Edits to a nanobody against a bacterial helix-turn-helix domain

The target is a bacterial helix-turn-helix domain-containing protein, possibly represented here by a single domain, and the binder is a 124-residue nanobody (VHH). All structures and binding effects described here come from computation, not from measurement.

Target sequence: MLGEAVRARRLELDVSQEKLAEMVNVHRNYVGKIERGEQNLTIETLVRFAETFKCRPSDLLSEAGL

Starting nanobody sequence: EVQLVESGGGLVRAGGSLRLSCAASLRSPSLRIVLYGWFRQDPGKEREFVAAISGKGRYSSYPDSVKGRFTISKDNARNAVYLQMNNLKPEDTAVYYCAVRLRGATSASLYDYWGQGTQVTVSS

Residues are numbered sequentially along each chain, not by an antibody scheme. The site centers on the target's first helix, where A5, A8 and L11 lie among the charged E4, R7, R9, R10 and E12. It extends to the following loop (D14, V15, S16) and to E63 near the C-terminus. In the starting model, the nanobody's CDR1 meets the middle of the helix, CDR2 reaches from R7 to the loop, and CDR3 spans E4 to E12 and touches E63.

Every edit is made in the nanobody. Each candidate is built on and compared with the reference, the best design so far, which is initially the starting sequence.

(1) L35T, Y59L and S109H together leave predicted affinity about the same. In CDR1, T35 keeps the contact with target L11 but gives up A8. In CDR2, L59 holds target D14 and V15 but not S16, while H109 in CDR3 loses a faint touch on E63. Binder R58 gains a hydrogen bond to the D14 backbone as S54 and K56 stop resting against that residue. Gains and losses may cancel, and the edits are not kept.

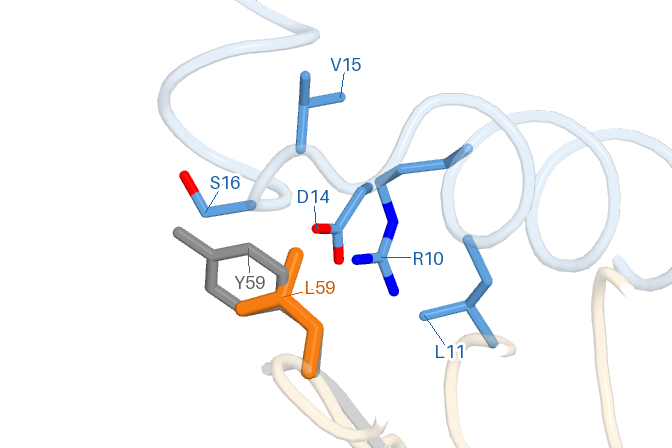
The Y59L edit near target L11, D14, V15 and S16, with the old side chain in gray, the new one in orange and target residues in blue. These views use one predicted model apiece and draw its polar contacts as dashes; the text counts only contacts that most of the models share.

(2) R32S produces no clear change in predicted affinity. Neither arginine nor serine at this CDR1 position makes a lasting contact with the target, which probably explains the indifference. The reference stands.

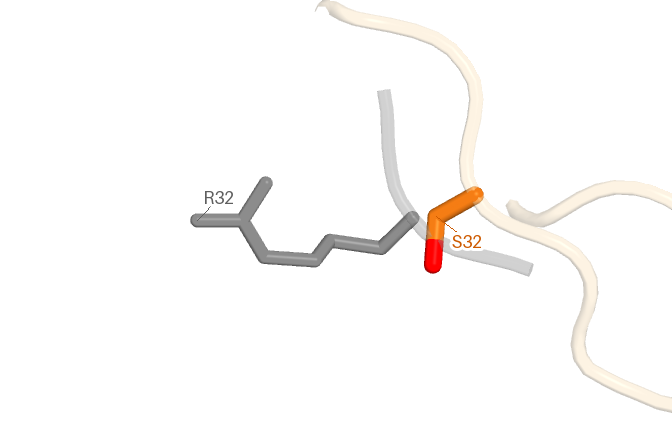
The R32S edit, with no target residue near enough to be drawn.

(3) With R101W, predicted affinity falls. In the reference, this CDR3 arginine forms a salt bridge with target E12, although it also lies near the positive R9. Tryptophan cannot pair with the glutamate, and the candidate has no reliable modelled binding position. The salt bridge appears to be worth more than any relief from repulsion, so R101 stays.

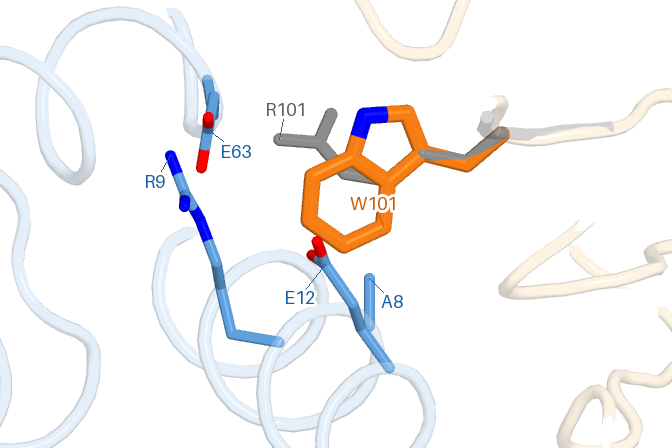
The R101W edit overlaid on the reference pose, near target A8, R9, E12 and E63.

(4) A52L lowers predicted affinity. The CDR2 alanine only grazes target L11, and with leucine the nanobody cannot be placed with confidence. A light contact need not mean spare room, and the larger side chain may crowd the helix or the nanobody's own residues. Alanine is retained.

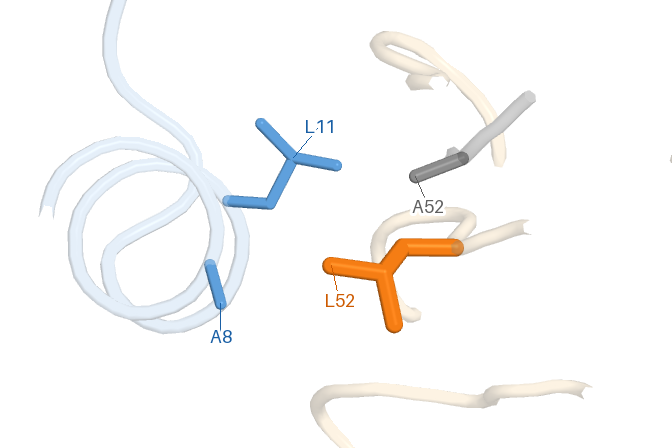
The A52L edit beside target A8 and L11.

(5) For S61L, predicted affinity is essentially unchanged. The CDR2 serine touches and hydrogen-bonds to target R7, whereas leucine lies against E4, R7 and A8 without that bond. Contacts shift elsewhere too: binder Y59 gains L11 and a hydrogen bond to the S16 backbone, and L110 gains R9, while L35 loses A8, F49 loses R7 and S54 loses its packing against D14. This looks like an even trade, and the edit is not adopted.

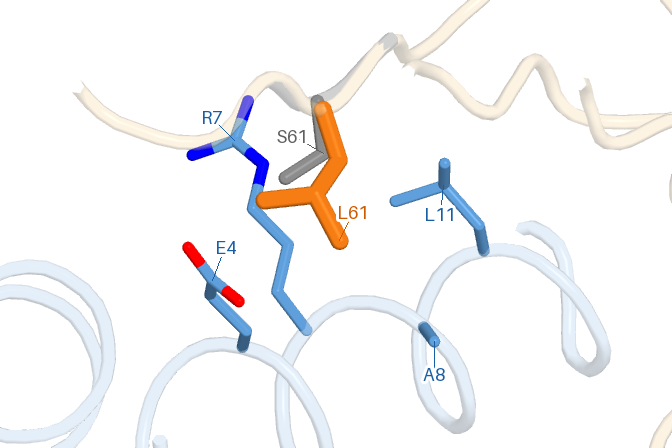
The S61L edit near target E4, R7, A8 and L11, with the old binder overlaid on the new pose.

(6) Predicted affinity falls with L110D. The CDR3 leucine covers target E4, A5, A8 and E63, and the aspartate version yields no dependable complex. The likely cause is twofold: nonpolar cover for the alanines is removed, and a negative charge arrives between glutamates. The edit is dropped.

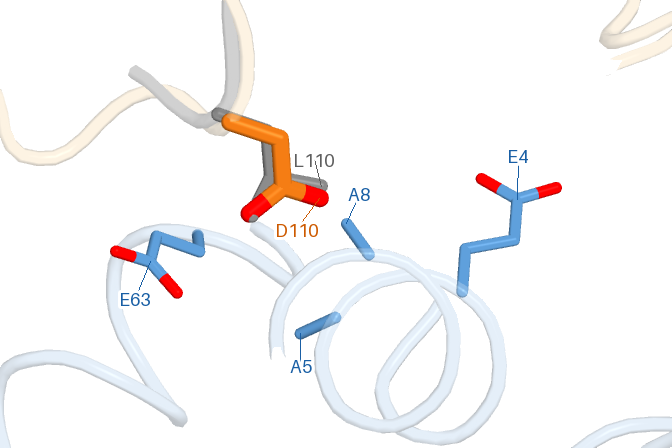
The L110D edit overlaid on the reference pose, near target E4, A5, A8 and E63.

(7) S61H reduces predicted affinity. It replaces the serine that bonds to target R7, and the binding position becomes uncertain. Because leucine is tolerated here, neither added size nor loss of that bond is a sufficient explanation. The rigid, polar ring may simply fit poorly beside R7. Serine remains.

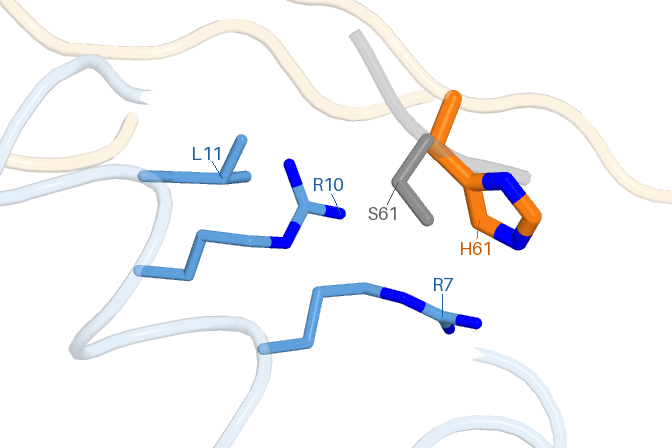
The S61H edit beside target R7, R10 and L11.

(8) When L35T is paired with S54G, predicted affinity rises sharply. T35 still touches target L11 and now hydrogen-bonds to the backbone of A8, which leucine only rested against. G54 in CDR2 surrenders the serine's contact and hydrogen bond with D14 and merely brushes L11. Smaller residues may let the helix settle closer, and T35 lacks this bond in candidate 1, where S54 is present. Neither edit is tested alone, so the gain belongs to the pair, and this candidate becomes the reference.

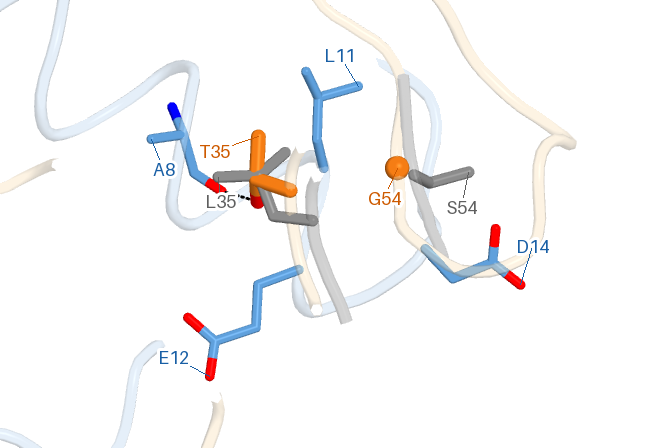
The L35T and S54G edits near target A8, L11, E12 and D14.

(9) Y59W brings a large fall in predicted affinity. Tyrosine lies along target D14, V15 and S16, but with tryptophan no trustworthy arrangement emerges. The fused rings may be too bulky for the space beside this loop. The reference is unchanged.

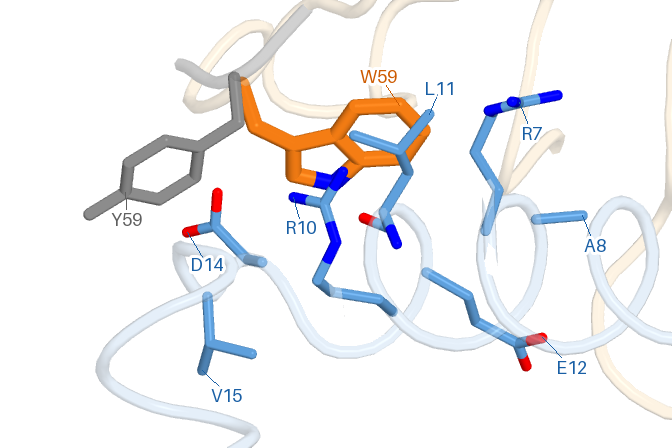
The Y59W edit overlaid on the reference pose, near target R10, L11, D14 and V15.

(10) Combining A52S, Y59R and S61G, all in CDR2, makes predicted affinity fall steeply. R59 keeps the tyrosine's loop contacts and adds a salt bridge and a backbone hydrogen bond with target D14, and binder A108 gains a backbone bond to E63. S52 touches R7 and L11 as lightly as alanine does. However, G61 loses the hydrogen bond and most of the contact with R7, and T35 comes away from L11. These losses on the helix may outweigh the new polar contacts, though no single edit can be blamed. None is kept.

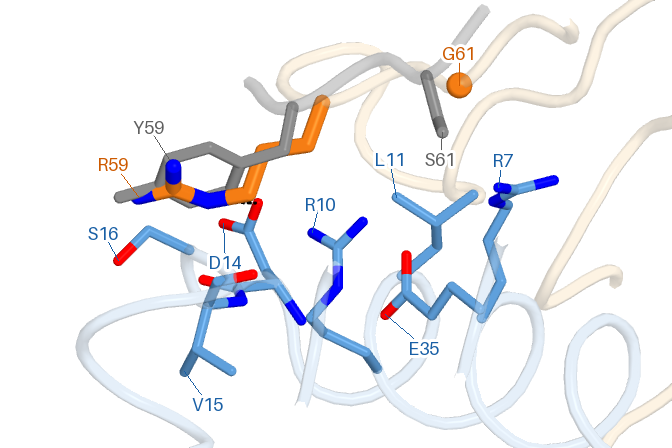
The Y59R and S61G edits near target R7, L11, D14, V15 and S16.

(11) With Y59A, predicted affinity drops substantially, and the model no longer settles on a bound position. A methyl group probably cannot cover target D14 and V15 as tyrosine does. Taken with the tryptophan result, this suggests a limited range of useful sizes. The edit is discarded.

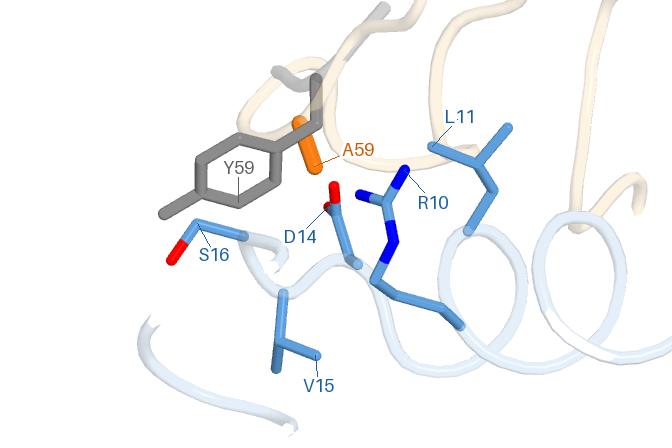
The Y59A edit beside target D14, V15 and S16.

(12) I53P causes a large fall in predicted affinity and leaves the docking uncertain. The isoleucine has only marginal contact with target L11, so contacts do not explain the result. Proline removes a backbone NH and restricts the chain, which may distort CDR2. Isoleucine stays.

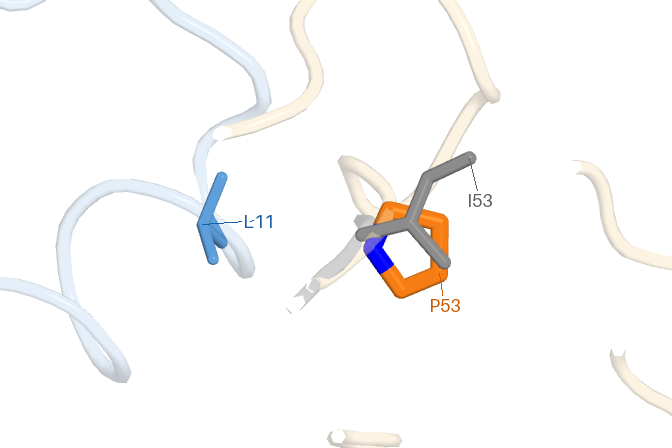
The I53P edit beside target L11.

(13) Predicted affinity falls far below the reference with S61V. The serine's hydrogen bond to target R7 is no longer possible, and no convincing complex results. Valine branches closer to the backbone than leucine and may be harder to accommodate, although leucine was tested on the earlier reference. The edit is not carried forward.

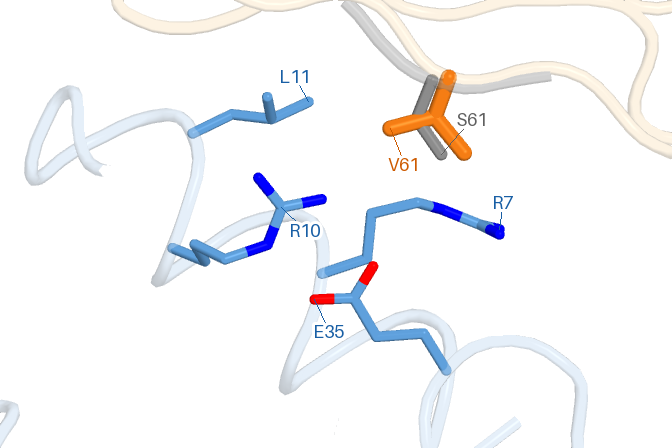
The S61V edit near target R7, R10, L11 and E35.

(14) A52R, S60N and S109N together lower predicted affinity greatly. The original residues make only glancing contacts: A52 with target R7 and L11, S60 in CDR2 with L11, and S109 with E63. The candidate has no well-defined binding position. A long, positive side chain near R7 is a plausible cause, consistent with crowding in candidate 4, but its effect is not isolated. All three edits are set aside.

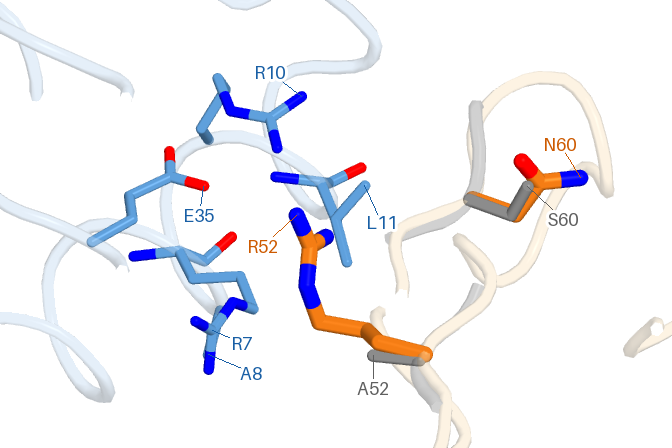
The A52R and S60N edits overlaid on the reference pose, near target R7, A8, R10 and L11.

(15) With Y59L alone, predicted affinity rises. Leucine keeps the contacts with target D14 and V15 and releases S16, while neighboring binder R58 gains a hydrogen bond to the D14 backbone. A medium-sized nonpolar residue seems to cover the loop while letting R58 engage it. The same edit and bond bring no net gain in candidate 1, so the benefit apparently depends on the other residues present. This candidate is the new reference.

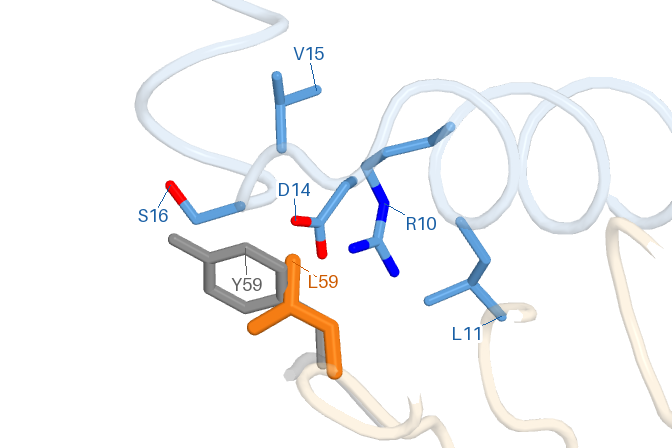
The Y59L edit near target L11, D14, V15 and S16.

(16) R32S, S109H and L110V together raise predicted affinity. S32 remains clear of the target, and H109 skims E63 much as serine does. V110 keeps target E4, A5 and E63 but no longer reaches A8. The contacts offer no clear reason for the gain. R32S alone was neutral earlier, which hints at the CDR3 edits without separating them. All three pass into the reference.

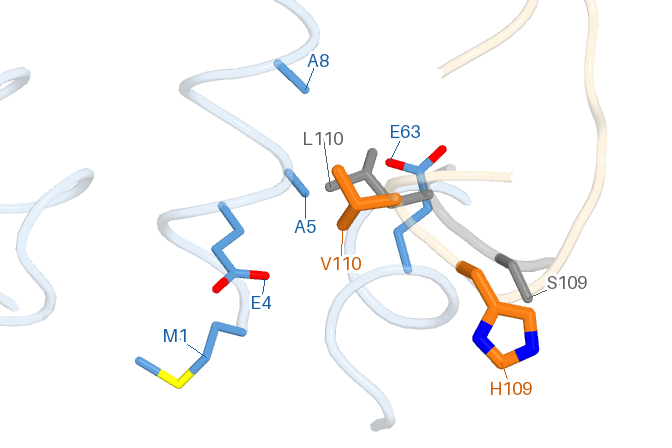
The L110V and S109H edits near target M1, E4, A5, A8 and E63.

(17) A105S, S107T and D112A, all in CDR3, leave predicted affinity level. Positions 105 and 112 have no persistent target contact before or after, and position 107 only grazes E63 with either residue. These side chains appear peripheral, and the reference stands.

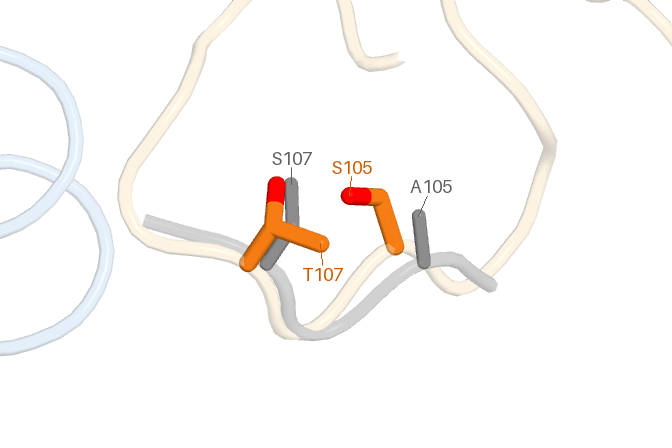
The S107T and A105S edits, with no target residue close enough to be shown.

(18) With S60F and R101F, predicted affinity falls heavily. S60 has only a faint contact with target L11, whereas R101 in this reference lies against R9 and forms salt bridges with E12 and E63. Phenylalanine cannot make those bridges, and the complex is no longer modelled reliably. This agrees with candidate 3, though added bulk at position 60 may contribute. Neither edit is kept.

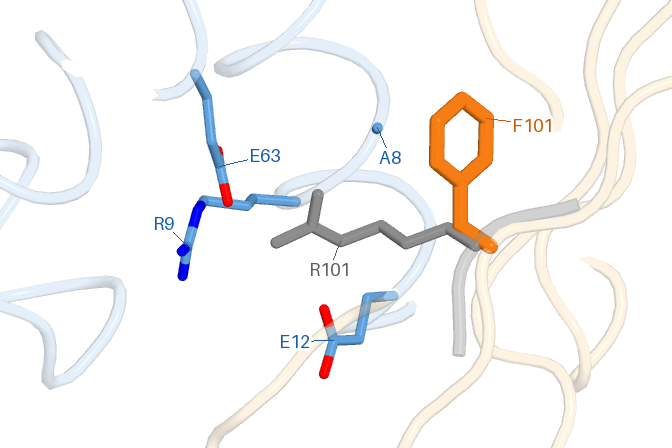
The R101F edit overlaid on the reference pose, near target A8, R9, E12 and E63.

The best design overall is candidate 16, which carries R32S, L35T, S54G, Y59L, S109H and L110V. Its predicted affinity is far above that of the starting nanobody, and its interface is modelled with confidence.

Final nanobody sequence: EVQLVESGGGLVRAGGSLRLSCAASLRSPSLSIVTYGWFRQDPGKEREFVAAIGGKGRLSSYPDSVKGRFTISKDNARNAVYLQMNNLKPEDTAVYYCAVRLRGATSAHVYDYWGQGTQVTVSS

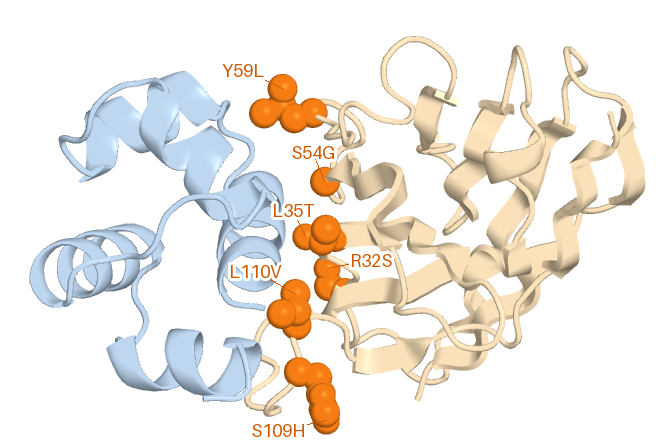
The whole final complex, with the target in pale blue, the binder in pale orange and side chains that differ from the start as orange spheres.

Against this target, the predictions favor compact residues along the first helix, flanked by arginines that pair with acidic side chains. At the center, binder T35 bonds to the backbone of target A8 and touches L11, a combination favored with glycine at position 54. At the target's loop, R58 pairs with D14, K56 lies alongside it, and a medium-sized nonpolar residue at position 59, preferably leucine, covers D14 and V15. R101 bridges target E12 and E63 despite the nearby R9, with V34 also against E12. Position 110 suits valine or leucine over target E4 and A5. Serine at position 61 suits R7, with leucine tolerated in the starting design, and framework F39 and F49 rest against target E4 and R7 respectively.

The predictions disfavor an aromatic residue in place of R101, aspartate at 110, tryptophan or alanine at 59, histidine or valine at 61, bulk at 52 and proline at 53. Peripheral positions such as 32, 105, 107 and 112 appear tolerant, but a faint contact in CDR2 is no sign that a residue can be changed freely, and added polar contacts do not by themselves raise predicted affinity.